An arginine on a helix, set between a lysine and a glutamate, marked the binding site on the target, a thiol-disulfide isomerase/thioredoxin from Allomuricauda pacifica. The structures and binding effects described here were inferred by computation, and none was observed in an experiment.

Target sequence: MFCLSTFTGVCQDYNQEITMENGKKFMVGKITEEGLNNEPYQTWFKNGYESYMVDEQITKMFKKSLKKHDVKLFLGTWCGDSKREVPRVLKILKKCEFPKSQLEIVALDRRKEHYKKSPTGEEKGWSIVKVPTIIFLKDGKEVNRIVESPIESLEEDMAQILLDKPYTPNYAHLSKTK

Starting binder, a 77-residue minibinder: QDLEGLPPEEAVVRLRAALQRLKAKSVELQAGYEAFMAANAGNQDDEVLEEGRDRFFWAVFTQKDIEYVQRMIKRLQ

Predicted complex (target, then binder):
């Protein structure tokens, strides 16, 4: 807990990092994209981000609808699926000029007693069963989500969701446990 | 590798180059997965099992990436 000012500022704890006994590091809580541009995350993040070729024919179909949504991105910096998909979804959002103010990125714990939890609780009530999970919200209500990996591609799945077409996320039967 | 603002013909050239790189990567990933599994046959260490699953899924998703790029090329032609 680090609050540098009690007068006018808000003390925010972003990009918190945990070092395990074996020296492995991971992030927990609210993070920024810039936090992923530091070791040990930068290699997989930058490689995935730079190499992904965004399908602009598809993104132009949903770009306007996307901007009317908030996006919650839950990830594990320790998770192979997150390492694959997170750079890609962030590149898609960048190409769509998605406002950072409408994006919340939350890193979840890998340790057994804290598994898939944030120390500040941002996952509570969202039934996060796998990472990454990308939730699209409109007017504070969930429209749909992409869970773990896309069914077709991130852009094709996003088009289904953001253009109000049928979409059933992976693990839909399991996420109802809340 | 951005495609933004490119004429369709130029975008296809870049996508075909990316497709060749993905196909080469797919061959590499499949060979690496097979070698890893052979070298670690019967090893039940959690980190080894996790590495095997990661290698498997990277190979699977690289093949899905190939198919995705092929769909992009088709849409531009």
């Amino acid at each position: 807990m680090f609050c540098l000012s009690t007068f006018t500022g808000v003390c925010q704890d972003y990009n918190q990092e945990i070092t395990m006994e074996n020296g492995k590091k991971f992030m927990v809580g609210k993070i920024t994209e810039e936090g992923l541009n530091n070791e040990p995350y930068q290699t997989w993040f930058k490689n995935g981000y730079e190499s992904y070729m965004v399908d602009e024919q598809i993104t132009k179909m949903f770009k306007k609808s996307l901007k009317k949504h908030d996006v919650k991105l839950f990830l594990g910096t320790w998770c192979g699926d997150s390492k694959r998909e997170v750079p890609r979804v962030l590149k898609i959002l960048k190409k769509c000029e998605f406002p950072k103010s409408q994006l919340e990125i939350v890193a979840l714990d890998r340790r057994k007693e804290h598994y898939k939890k944030s120390p500040t609780g941002e996952e509570k009530g969202w039934s996060i069963v796998k990472v990454p999970t990308i939730i699209f919200l409109k007017d504070g209500k969930e429209v749909n989500r992409i869970v773990e990996s896309p069914i077709e591609s991130l852009e094709e799945d996003m088009a289904q969701i953001l253009l109000d077409k049928p979409y059933t996320p992976n693990y839909a039967h399991l996420s109802k446990t809340k | 590798q951005d495609l933004e603002g490119l004429p369709p013909e130029e975008a296809v050239v870049r996508l075909r180059a990316a497709l060749q790189r993905l196909k080469a990567k797919s061959v590499e990933l499949q060979a690496g997965y097979e070698a890893f599994m052979a070298a670690n046959a019967g090893n039940q260490d959690d980190e080894v099992l996790e590495e095997g699953r990661d290698r498997f899924f990277w190979a699977v998703f690289t093949q899905k990436d190939i198919e995705y790029v092929q769909r992009m090329i088709k849409r531009l032609q």

The binder's second helix lay across the site, with its W58 and F61 against that arginine, target R84, while its N-terminal loop reached target M53. Each step mutated the current lead, initially this starting design.

## Step 1: D46P

D46P left predicted affinity essentially unchanged and was not kept. Neither residue at this second-helix position made steady contact with the target. A backbone hydrogen bond between binder Q1 and target E50 disappeared at no evident cost.

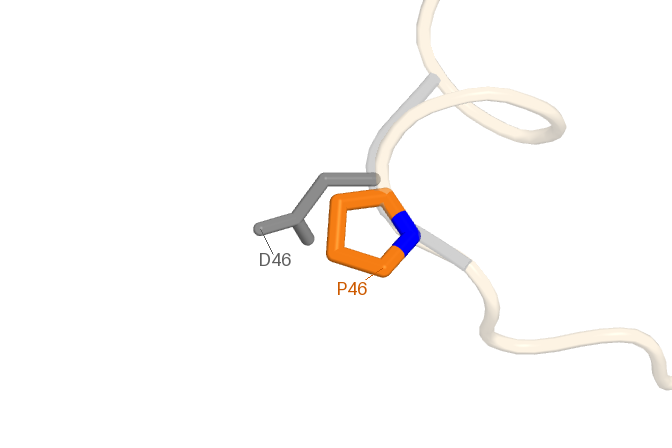
D46P, with the old binder overlaid on the new pose, the old side chain gray and the new one orange; target residues, blue in other close-ups, are too distant to appear. Only one of the repeated predictions is pictured each time, with dashes for its possible hydrogen bonds; the description keeps to bonds found in a majority of the models.

## Step 2: F61N

With F61N, predicted affinity was far lower, and phenylalanine stayed. Its ring had rested against target R84 and S149, whereas the variant could not be placed reliably. Asparagine may have been too short to maintain that packing.

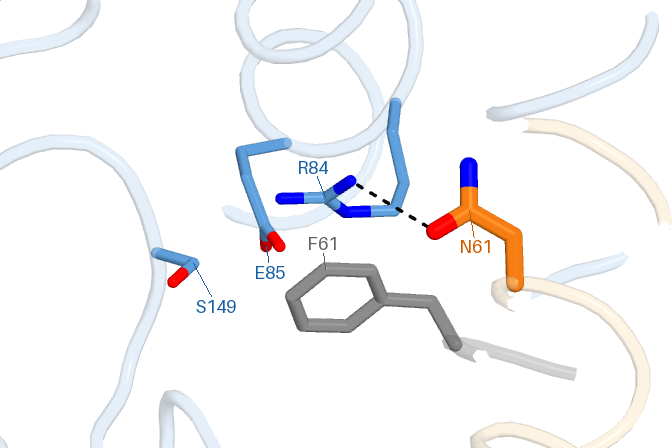
F61N beside target R84, E85 and S149.

## Step 3: R71L

R71L sharply lowered predicted affinity and was discarded. The arginine, on the second helix, had formed a salt bridge with target E156, which leucine cannot do. No dependable binding arrangement emerged, suggesting that this acidic patch needed a positive partner.

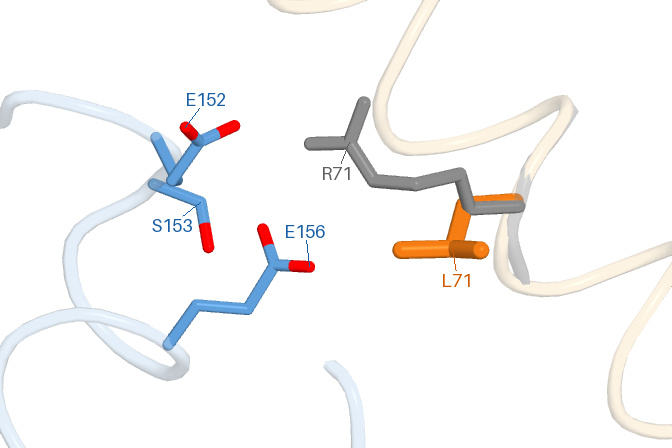
R71L, overlaid on the earlier design's pose, with target E152, S153 and E156.

## Step 4: F61Y

Predicted affinity was lower for F61Y, which was set aside. Tyrosine retained the packing against target R84 and S149 and added a hydrogen bond to S149, while binder Q1 lost its backbone bond to target E50. These contacts did not clearly explain the decline.

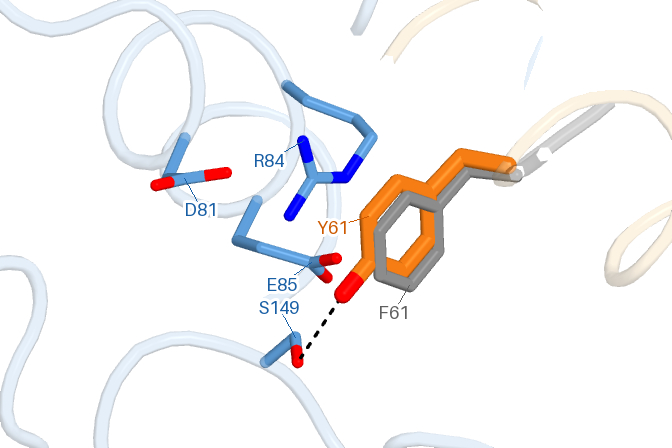
F61Y with target D81, R84, E85 and S149.

## Step 5: D65Q

D65Q gave much lower predicted affinity and was not adopted. The aspartate, midway along the helical interface, had paired with target R88, and the variant's placement was uncertain. Glutamine is polar but neutral, so the missing charge was a likely cause.

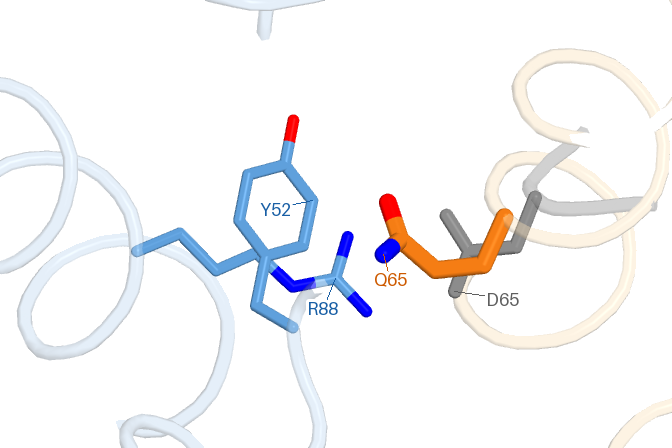
D65Q, overlaid on the earlier design's pose, with target Y52 and R88.

## Step 6: R75F

After R75F, predicted affinity fell steeply, and the current lead stood. Near the binder's C-terminus, the arginine had formed a salt bridge with target D55 and leaned on target I58. No trustworthy model of the complex resulted, perhaps because a rigid ring fitted poorly where a flexible side chain had been.

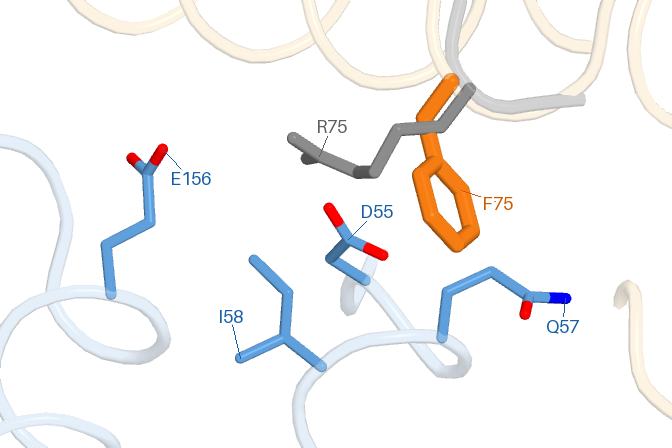
R75F, overlaid on the earlier design's pose, with target D55, Q57, I58 and E156.

## Step 7: F57S

F57S gave higher predicted affinity and became the current lead. The phenylalanine on the second helix had made no lasting target contact, whereas serine hydrogen-bonded to target D81 and R84. A small hydroxyl group, able to donate and accept hydrogen bonds, appeared well suited to this oppositely charged pair.

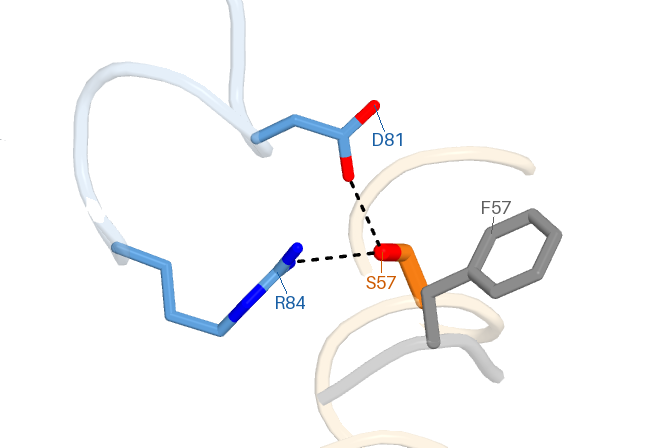
F57S facing target D81 and R84.

## Step 8: Q1I

Predicted affinity held level with Q1I, so glutamine remained. In the current lead, this terminal residue had no consistent contact, while isoleucine touched target M53 and made a backbone hydrogen bond to target E50. Glutamine had done both in the starting design, suggesting a mobile terminus that contributed little.

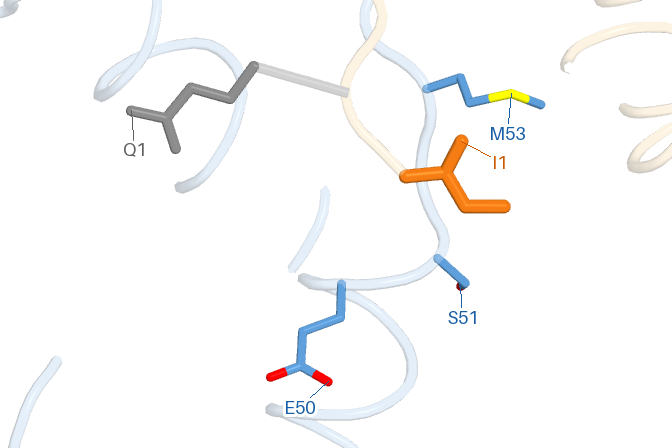
Q1I, with the old binder overlaid on the new pose, near target E50, S51 and M53.

## Step 9: L3Y

L3Y made no appreciable difference to predicted affinity and was not retained. The loop leucine had rested on target M53; tyrosine instead lay against target E56 and hydrogen-bonded to its backbone. Binder M72 gained contact with M53, so the changes may have balanced.

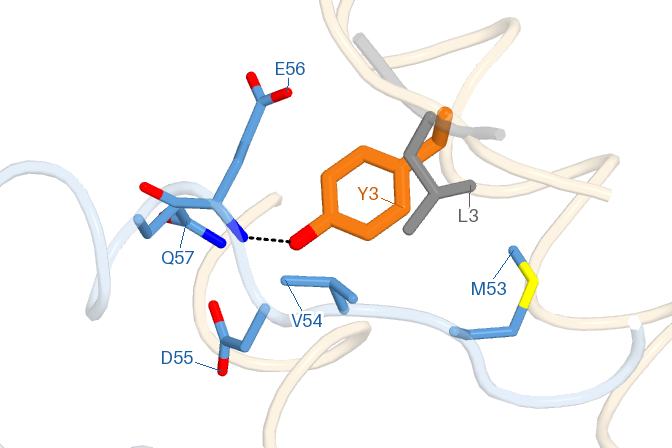
L3Y alongside target M53 through Q57.

## Step 10: F61Q

With F61Q, predicted affinity was higher, and the mutation joined F57S in the current lead. Glutamine preserved the packing on target R84 and S149 and hydrogen-bonded to S149, while binder W58 gained a bond to the backbone of target G80. Tyrosine had also bonded to S149, so that bond alone was an unlikely explanation. Glutamine, longer than asparagine and more flexible than a ring, may have fitted better, although those alternatives were tried before serine occupied position 57.

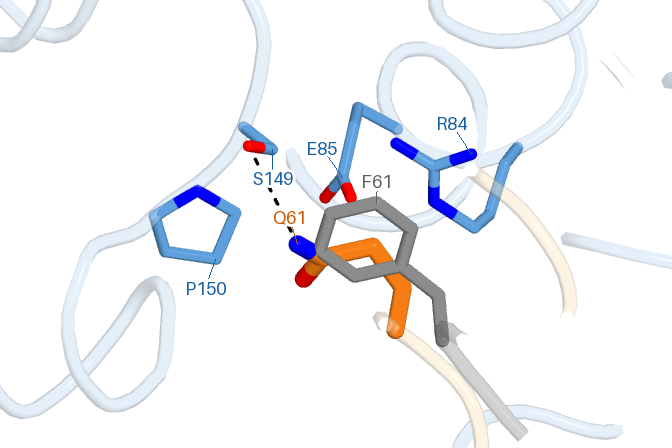
F61Q with target R84, E85, S149 and P150.

## Step 11: S57V

S57V led to far lower predicted affinity, and serine stayed. The hydrogen bonds to target D81 and R84 gave way to glancing contact, and binder K64 lost its bond to the backbone of target I151. Like phenylalanine, valine offered no polar group to these charged residues, which probably made it a poor match.

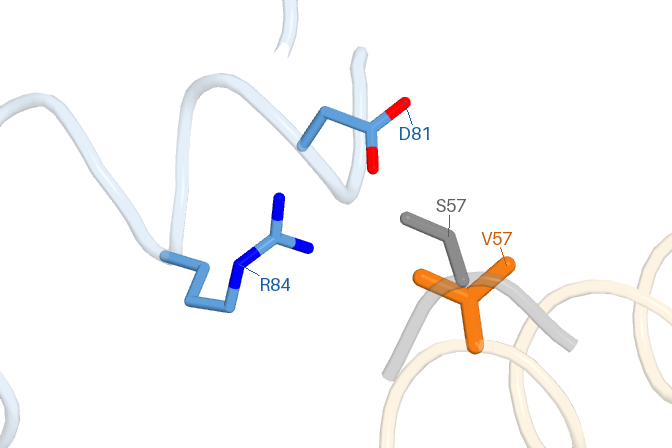
S57V facing target D81 and R84.

## Step 12: Y68H

Higher predicted affinity followed Y68H, which was carried into the current lead. On the second helix, tyrosine had packed against target Y52, D55, S153 and E155, hydrogen-bonding to E155 and the D55 backbone. Histidine touched only D55 and S153 and hydrogen-bonded to D55, while binder R75 gained a bond to target Q57. The smaller, more polar ring may have suited these acidic surroundings better despite its narrower reach.

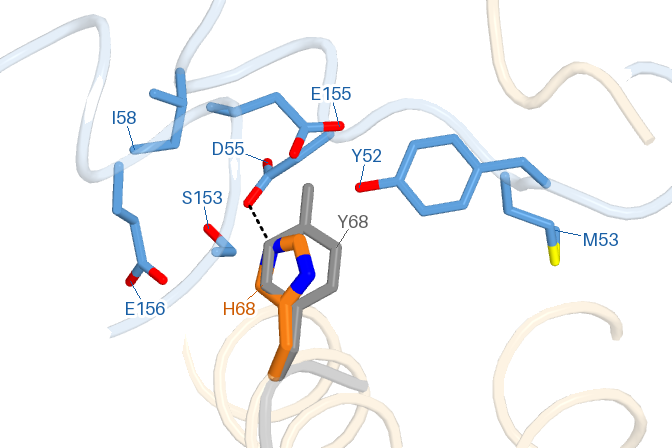
Y68H among target Y52, D55, S153, E155 and their neighbors.

## Step 13: E47S

E47S left predicted affinity about the same and was not taken forward. Serine made no steady contact in place of the glutamate's salt bridge to target K24, and binder D2 replaced binder L15 against target M53. This salt bridge at the edge of the interface seemed dispensable.

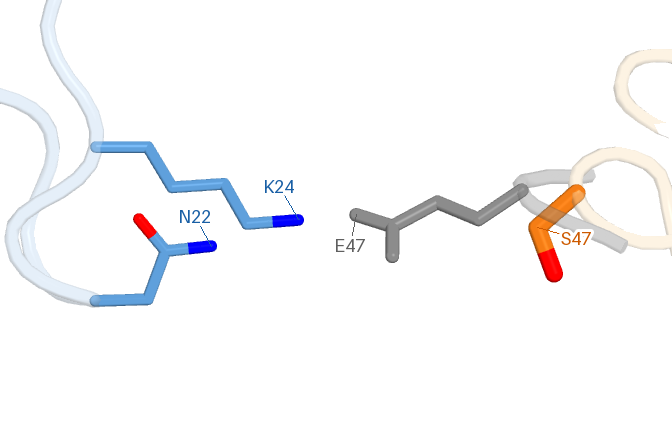
E47S near target N22 and K24.

## Step 14: S57E

Predicted affinity scarcely moved with S57E, so serine was retained. Glutamate gave up the hydrogen bonds to target D81 and R84 and brought a negative charge close to D81. A new salt bridge between binder R53 and target E148 may have compensated. Given the valine result, polarity here may have mattered more than serine's particular bonds.

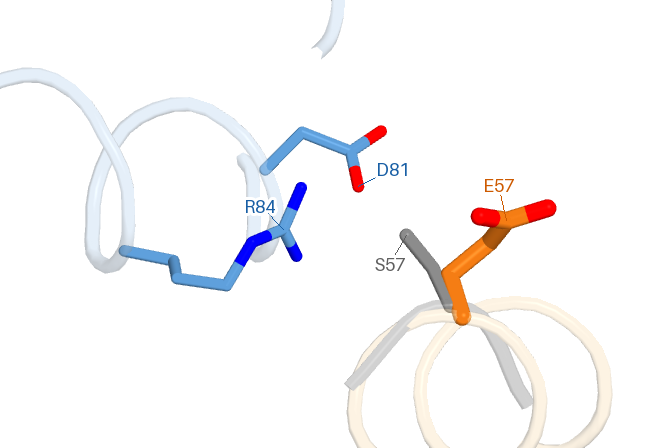
S57E facing target D81 and R84.

## Step 15: H68R

H68R was neutral for predicted affinity, and histidine remained. Arginine kept the packing on target S153 but left D55, instead forming a salt bridge with E155, resting against Y52, and hydrogen-bonding to Y52 and the M53 backbone. Binder R71 lost a salt bridge to target E152, possibly offsetting those additions.

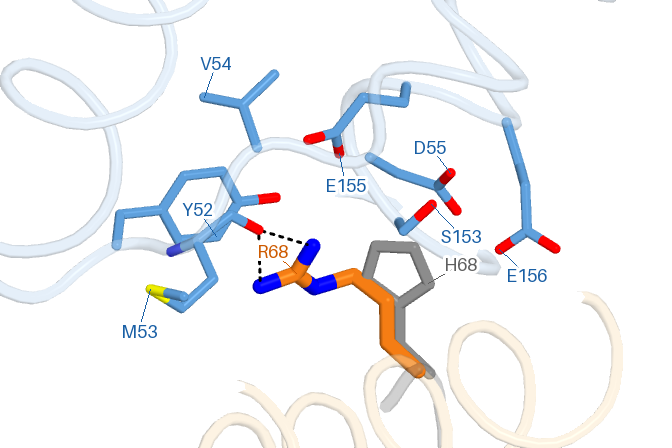
H68R among target Y52, M53, D55, S153, E155 and their neighbors.

## Step 16: R75L

With R75L, predicted affinity was comparable, and the current lead was unchanged. Leucine merely rested against target Q57, giving up arginine's hydrogen bond to Q57, salt bridge to D55 and contact with I58. The charge was thus not essential here. The earlier phenylalanine result may have reflected shape, or the different design in which it was tried.

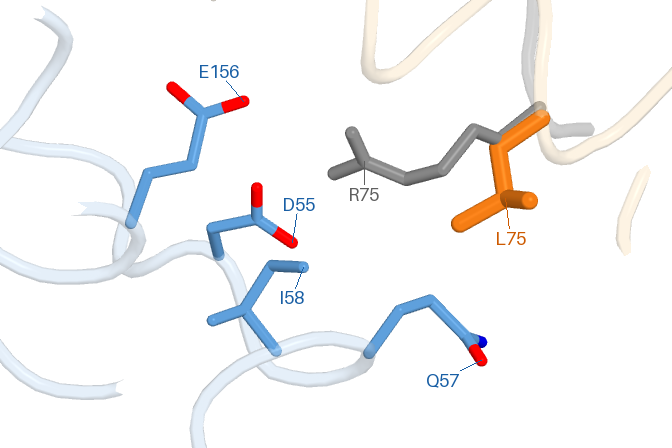
R75L beside target D55, Q57, I58 and E156.

## Step 17: W58D

W58D neither raised nor lowered predicted affinity appreciably and was not kept. The binder's tryptophan had covered target R84 and hydrogen-bonded to the G80 backbone, whereas aspartate formed a salt bridge with R84. Charge pairing apparently served about as well as aromatic packing.

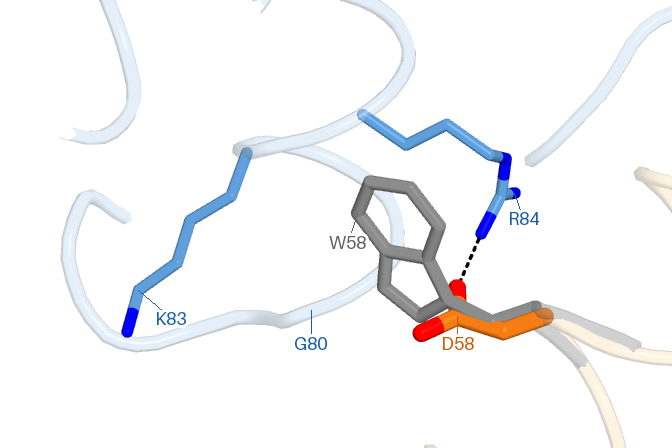
W58D with target G80, K83 and R84.

## The final design and the site's preferences

The best design carried F57S+F61Q+Y68H, with a confidently modelled interface and far higher predicted affinity than the start.

Final binder sequence: QDLEGLPPEEAVVRLRAALQRLKAKSVELQAGYEAFMAANAGNQDDEVLEEGRDRFSWAVQTQKDIEHVQRMIKRLQ

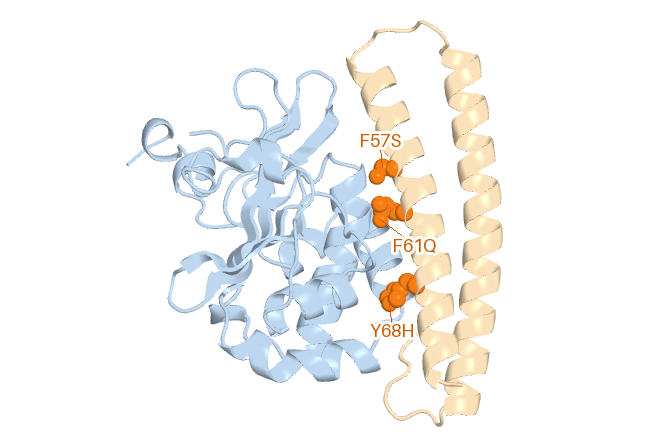
The final complex, with the target pale blue, the binder pale orange and the side chains that differ from the start as orange spheres.

The predictions favored a largely polar face on the binder's second helix. They preferred a polar residue such as serine at binder position 57, facing target D81 and R84, and glutamine at 61, against target R84 and S149. Histidine or arginine suited binder position 68, near target D55 and S153. They also favored keeping two charge pairings: binder D65 with target R88, and binder R71 with target E152 and E156.

There was more latitude at binder positions 1, 3, 46 and 47, and position 58 accepted either tryptophan or aspartate opposite target R84. The predictions argued against nonpolar residues at binder position 57, asparagine or tyrosine at 61, and removing the charge at 65 or 71. At binder position 75, they allowed arginine or leucine but disfavored phenylalanine.